How does a small protein grip a helical surface that mixes greasy side chains with charged ones? It must cover leucines and aromatic rings without cutting polar groups off from water and leaving them unpartnered. The target here is a chitin-binding type-3 domain-containing protein from Bifidobacterium.

Target sequence: MFTGFLKDGVVVLSDDGYPIVESAKPEVPPYCKATPSYRMVGGQIIQSWAITPELGRNEAFEHYLTSQILSLDDDRALRYVALFPVWDSNGTEYKTGDRCTYEMVMYRCLADHASQPDCNPKDKPDYWQKVVKA

Starting binder, 71 residues in three helices: GKTFFEKLKEFLKEKAEKLSGENREEHIKKINEVFEIFEKASKKGIVSDEVMDAFEELLDILEIMEELEEQ

Modelled complex:
């Protein structure tokens, strides 16, 4: 168990200090970073983690903004059908909840599966549900 | 190939070009202003309140243009 002092958000290790409670580093998405932070709570220095886009990278910024569009609710997302990923027949792994576009129609994946050439979303209602306005 | 920003900008400008007169020019100007903010932020790699406000404005611009196109 480590002990230390908290000074301006920075931990300085010391045998005379407070207990430091570490937490597991979270899984880090592509083009992001996990940054530890520390605060004093009840005589202990508590570690937590923040996930942020990696600064100074054009790709990280674009992926972040893209994720905002891909996370829109259905009513807003339908306005961006042309920008959603086009359904790919070549063994792409789709997960329940994923949205894609086929023939300019948006579909939602109903069950985890890998795509196959003869199994497009229009013809596979067991795996795909057409996204419509509420 | 084209980046996400290029695809999005082209998509929005194509929608704006279907509008008439002042509506077309007004919305093209707004789209350009938003993308100038995105381009500056992209070079710095910073996601600020200004960027997120511009993103929300972009979503509103599309909704307005679609309403105008149908009218």
């Amino acid at each position: 168990m480590f002990t230390g002092f908290l000074k301006d958000g920075v931990v300085v290790l010391s045998d005379d200090g407070y207990p430091i409670v570490e937490s597991a580093k979270p899984e880090v998405p592509p083009y992001c970073k996990a940054t530890p932070s520390y605060r004093m709570v009840g005589g202990q220095i508590i570690q937590s983690w923040a996930i942020t886009p990696e600064l100074g990278r054009n790709e990280a910024f674009e992926h972040y903004l893209t994720s905002q569009i891909l996370s829109l609710d259905d009513d807003r997302a339908l306005r961006y059908v042309a920008l959603f990923p086009v359904w790919d027949s070549n063994g792409t792994e789709y997960k329940t909840g994923d949205r894609c576009t086929y023939e300019m129609v948006m579909y939602r994946c109903l069950a985890d599966h890998a795509s196959q050439p003869d199994c497009n979303p229009k013809d596979k209602p067991d795996y795909w549900q057409k996204v419509v306005k509420a | 190939g084209k980046t996400f920003f290029e695809k999005l900008k082209e998509f929005l400008k194509e929608k704006a070009e279907k509008l008439s007169g002042e509506n077309r020019e007004e919305h093209i100007k707004k789209i350009n202003e938003v993308f100038e903010i995105f381009e500056k932020a992209s070079k710095k790699g910073i996601v600020s309140d200004e960027v997120m406000d511009a993103f929300e404005e972009l979503l509103d611009i599309l909704e307005i243009m679609e309403e105008l196109e149908e009218q």

Nothing here is measured in a laboratory: every structure and every outcome is computed. Each mutant is built on and compared with the reference, the best design so far. Mutations always refer to the binder.

Problem: What does V47I do, in the loop before helix 3?

Solution: The mutant is a far poorer predicted binder. V47 rests against target F61 and Y64, but with isoleucine the binder cannot be placed reliably, so there are no new contacts to explain the loss.

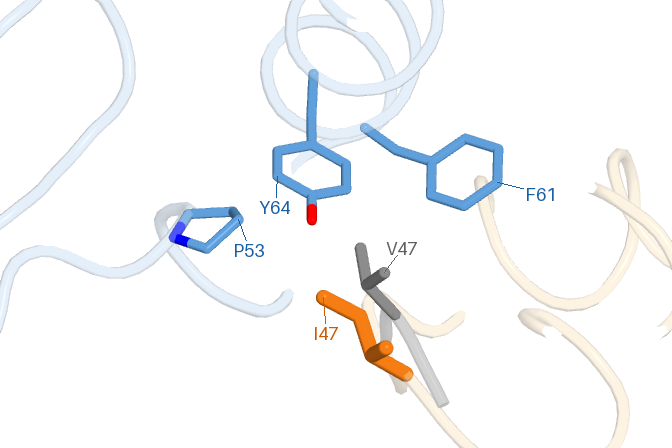
V47I, laid onto the earlier design's pose, near target P53, F61 and Y64, with the old side chain gray, the new one orange and target residues blue. Each close-up shows one of several predicted models, with close polar atoms joined by dashes; the text counts only contacts that most of the models share.

Problem: How does K7R fare in helix 1?

Solution: It is expected to hurt. K7 only grazes target L83, and arginine keeps its positive charge. The mutant's position on the target is uncertain, leaving the cause open.

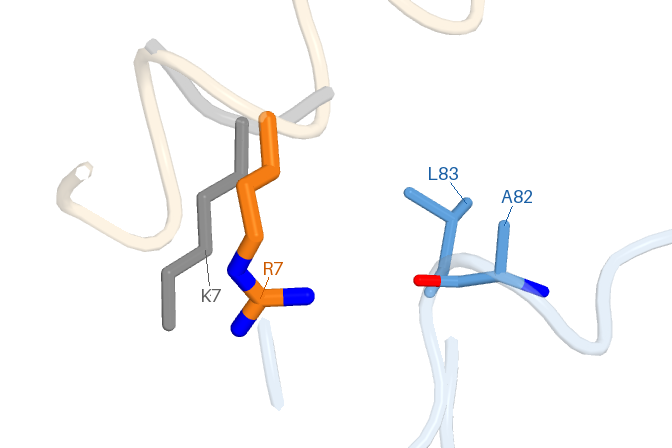
K7R beside target A82 and L83.

Problem: What follows from M52D in helix 3?

Solution: The modelled interface improves greatly. Methionine hardly reaches target Y64 and Q68, whereas aspartate hydrogen-bonds to Y64, plausibly replacing an idle greasy chain with a partner for the tyrosine hydroxyl. Binder T3 and the backbone of binder F4 also gain hydrogen bonds to target E62, while binder F5 loses its packing on E62 and binder V47 leaves target F61. The benefit may therefore extend beyond the mutated site. M52D enters the reference.

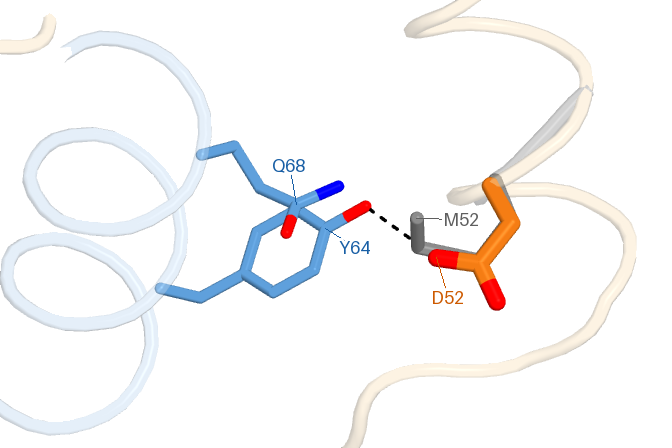
M52D with target Y64 and Q68, the old binder laid onto the new pose.

Problem: What does V47I do with D52 present?

Solution: The prediction is essentially unchanged. Valine now touches only target Y64, and isoleucine reaches target F61 as well, to no evident advantage. Compare the first mutant: a mutation's effect can depend on the design that receives it.

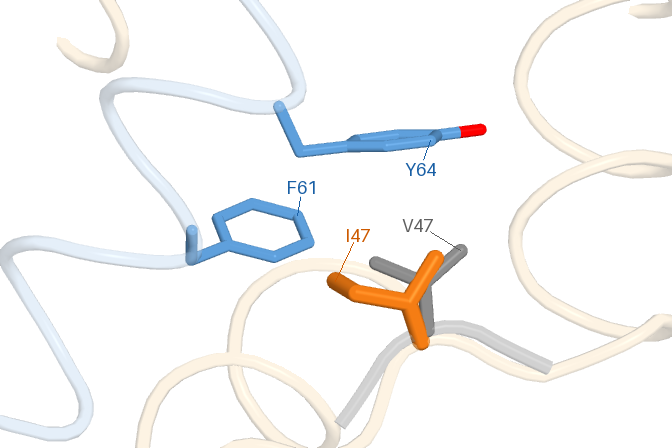
V47I beside target F61 and Y64.

Problem: How does E63D affect helix 3's performance?

Solution: It brings a predicted loss. Glutamate forms a salt bridge with target R76 and lies against target R79, while the shorter aspartate bridges to both. Perhaps the lost packing matters more than an added charge pair exposed to water.

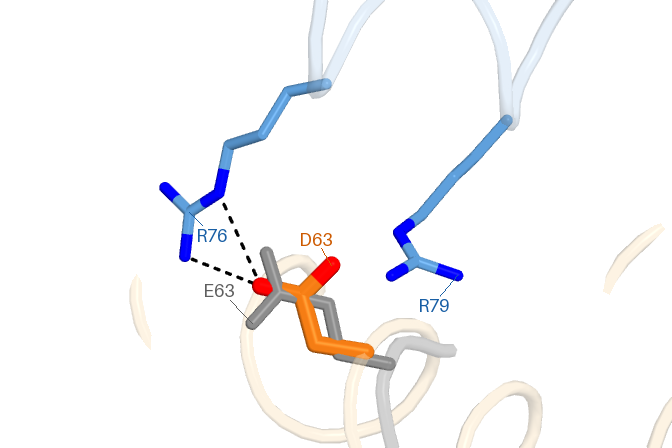
E63D with target R76 and R79.

Problem: What comes of A41M in helix 2?

Solution: The modelled interface deteriorates. Alanine sits against target F61, but methionine finds no lasting contact, although binder F55 gains one with target L65. The space beside the ring probably suits a small side chain.

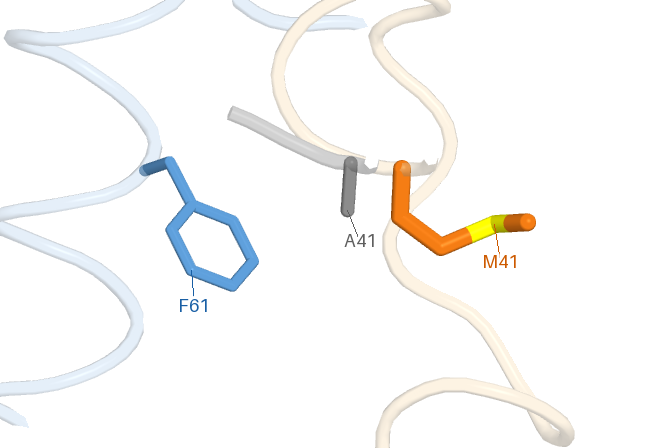
A41M near target F61.

Problem: And S42K, one position along?

Solution: It is expected to make little difference. Serine hydrogen-bonds to target N58 and touches target F61. Lysine loses the bond but lies against both, and binder F55 again picks up target L65. The bond seems replaceable by packing.

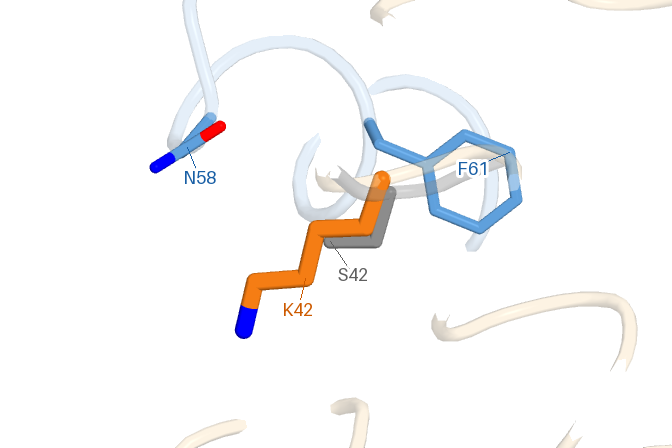
S42K with target N58 and F61.

Problem: What is the effect of F38Y, also in helix 2?

Solution: The predicted loss is large. Either ring packs against target F61 and L65, though with tyrosine binder V51 loses touch with F61. The likely cost is a hydroxyl pushed into greasy surroundings, where it may lack a partner and crowd its neighbours.

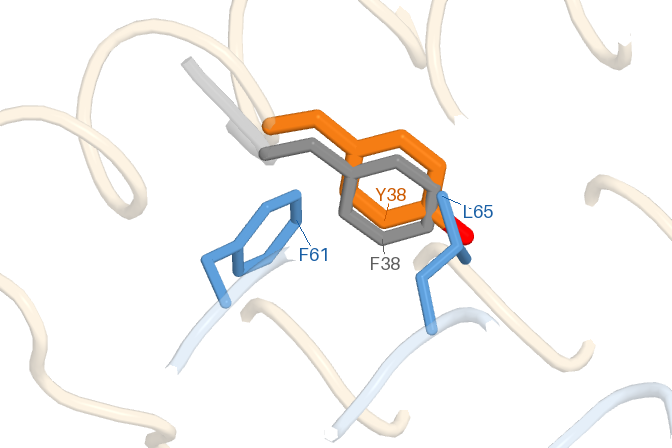
F38Y against target F61 and L65.

Problem: How does L12H fare in helix 1?

Solution: This mutant is a better predicted binder. Leucine has no consistent target contact, while histidine both packs against target Y80 and hydrogen-bonds to it. A polar ring plausibly suits a tyrosine, which offers a flat face and a hydroxyl. Binder L8 shifts from target L83 to I69, binder V47 regains target F61, and binder T3 loses its hydrogen bond to target E62. L12H joins M52D in the reference.

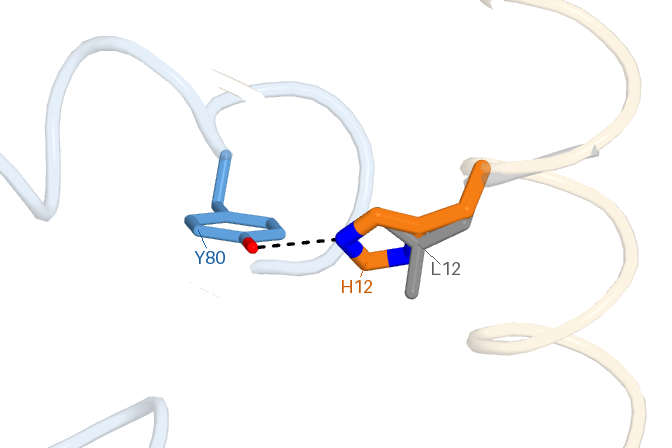
L12H beside target Y80.

Problem: What does F4M do at the start of helix 1?

Solution: The modelled interface is about as good as before. Phenylalanine covers target L65, T66, I69 and L83, and its backbone bonds to target E62. Methionine keeps all but I69, with small rearrangements nearby. A flexible hydrophobic chain can apparently stand in for this ring.

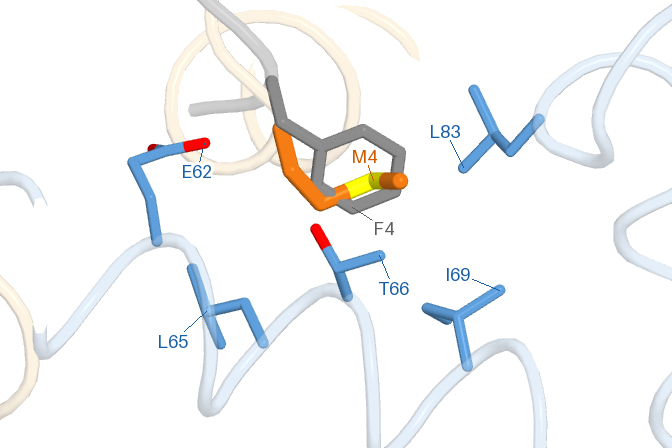
F4M among target E62, L65, T66, I69 and L83.

Problem: What about F11P, midway along that helix?

Solution: It is expected to hurt badly. Phenylalanine touches target Y80 and L83, proline only Y80. The backbones of binder F4 and F5 also lose their hydrogen bonds to target E62. Proline lacks the amide hydrogen a helix needs, so it probably distorts helix 1 and unseats its first turn.

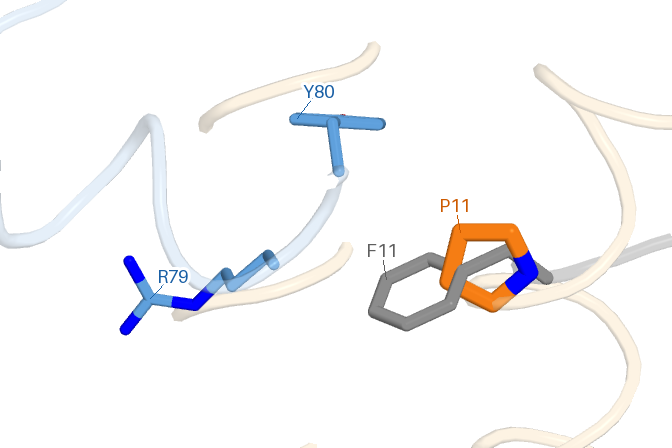
F11P with target R79 and Y80, the old binder laid onto the new pose.

Problem: What happens when K7E reverses a charge?

Solution: There is no clear predicted gain or loss. Both side chains merely brush target L83, and a new backbone hydrogen bond from binder K44 to target R57 brings no evident benefit. Charge here seems unimportant in this reference, which leaves the earlier K7R result unexplained.

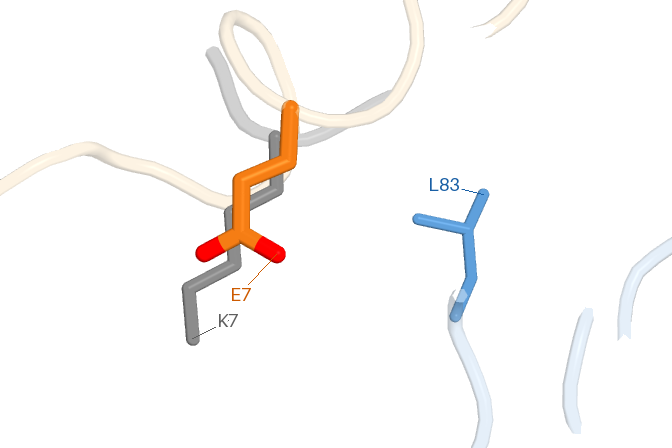
K7E near target L83.

Problem: How does V47T fare in the loop?

Solution: The mutant is a comparable predicted binder. Valine touches target F61 and Y64, while threonine, similar in shape but polar, keeps only Y64. As with isoleucine once D52 is present, contact with F61 from this position appears to matter little.

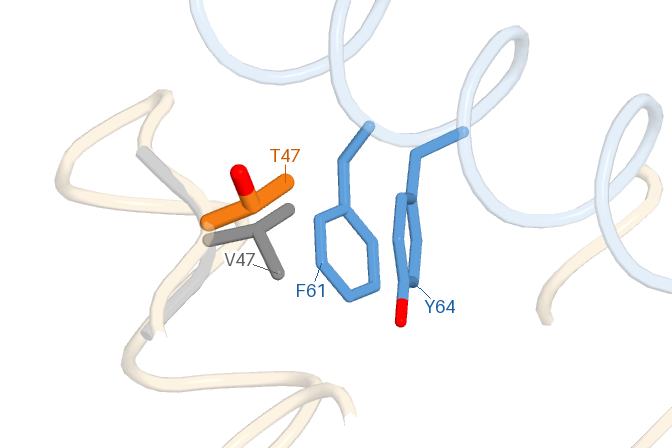
V47T beside target F61 and Y64.

Problem: What follows from L8K in helix 1?

Solution: The modelled interface deteriorates sharply. Leucine packs against target I69. Lysine touches both I69 and target L83, while binder F4 loses L83. Touching more is not fitting better: lysine probably brings an unpaired charge into a hydrophobic patch.

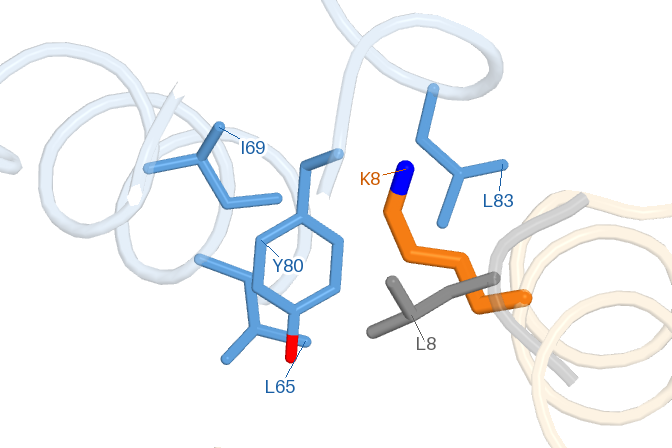
L8K among target L65, I69, Y80 and L83.

Problem: What does F38R do in helix 2?

Solution: A large predicted loss results. Phenylalanine covers target F61 and L65, whereas arginine only skims L65. Binder L8 also loses target I69, and binder V51 loses target Y64. Together with F38Y, this suggests that the position needs a wholly nonpolar side chain.

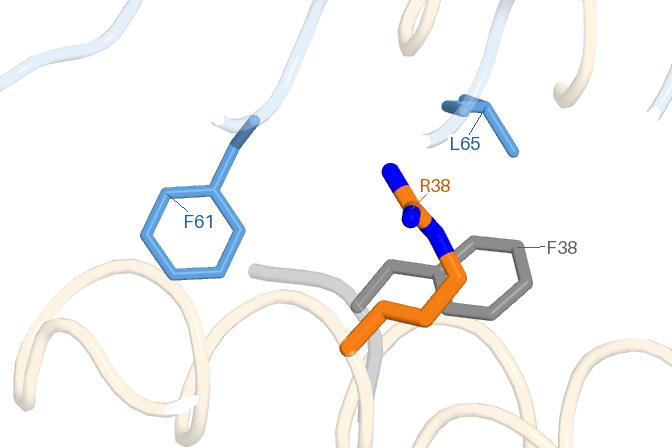
F38R near target F61 and L65.

Problem: How does H12Y compare in helix 1?

Solution: It is expected neither to help nor to hurt. Tyrosine, like histidine, packs against target Y80 and hydrogen-bonds to it, with minor packing shifts elsewhere. The useful feature seems to be a ring that can hydrogen-bond. The reference keeps H12.

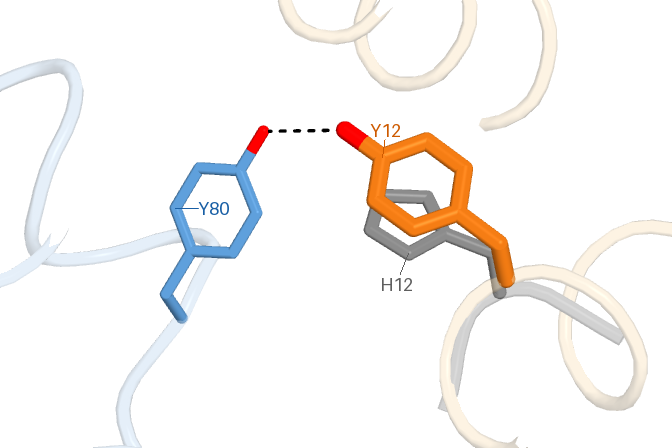
H12Y beside target Y80.

The best design carries M52D and L12H. It is a far better predicted binder than the start, and its interface is modelled with confidence.

Final sequence: GKTFFEKLKEFHKEKAEKLSGENREEHIKKINEVFEIFEKASKKGIVSDEVDDAFEELLDILEIMEELEEQ

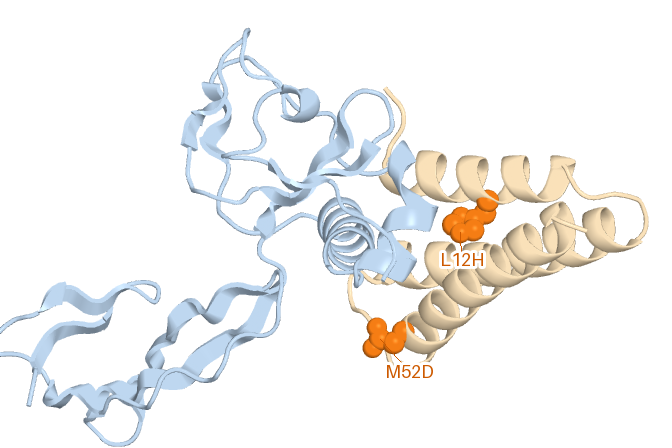
The whole final complex, target pale blue and binder pale orange, with the side chains that differ from the start as orange spheres.

What, then, does this target want? The predictions favor a nonpolar centre over target F61, L65, I69 and L83, supplied by binder F4, F5, L8, F11, F38, V51 and F55. They favor keeping phenylalanine at binder position 38, leucine at 8 and little bulk at 41, while methionine can serve at 4.

Around that centre, they favor hydrogen-bond partners for the target's tyrosines: aspartate at binder position 52 for Y64, and histidine or tyrosine at 12 for Y80. Helix 3's acidic residues face target R76 and R79, with glutamate preferred to aspartate at binder position 63. Binder positions 7, 42 and 47 accept some changes once D52 is present.

The predictions count against charge or an added hydroxyl in the greasy centre, and against proline in the middle of helix 1, whose first turn offers its backbone to target E62.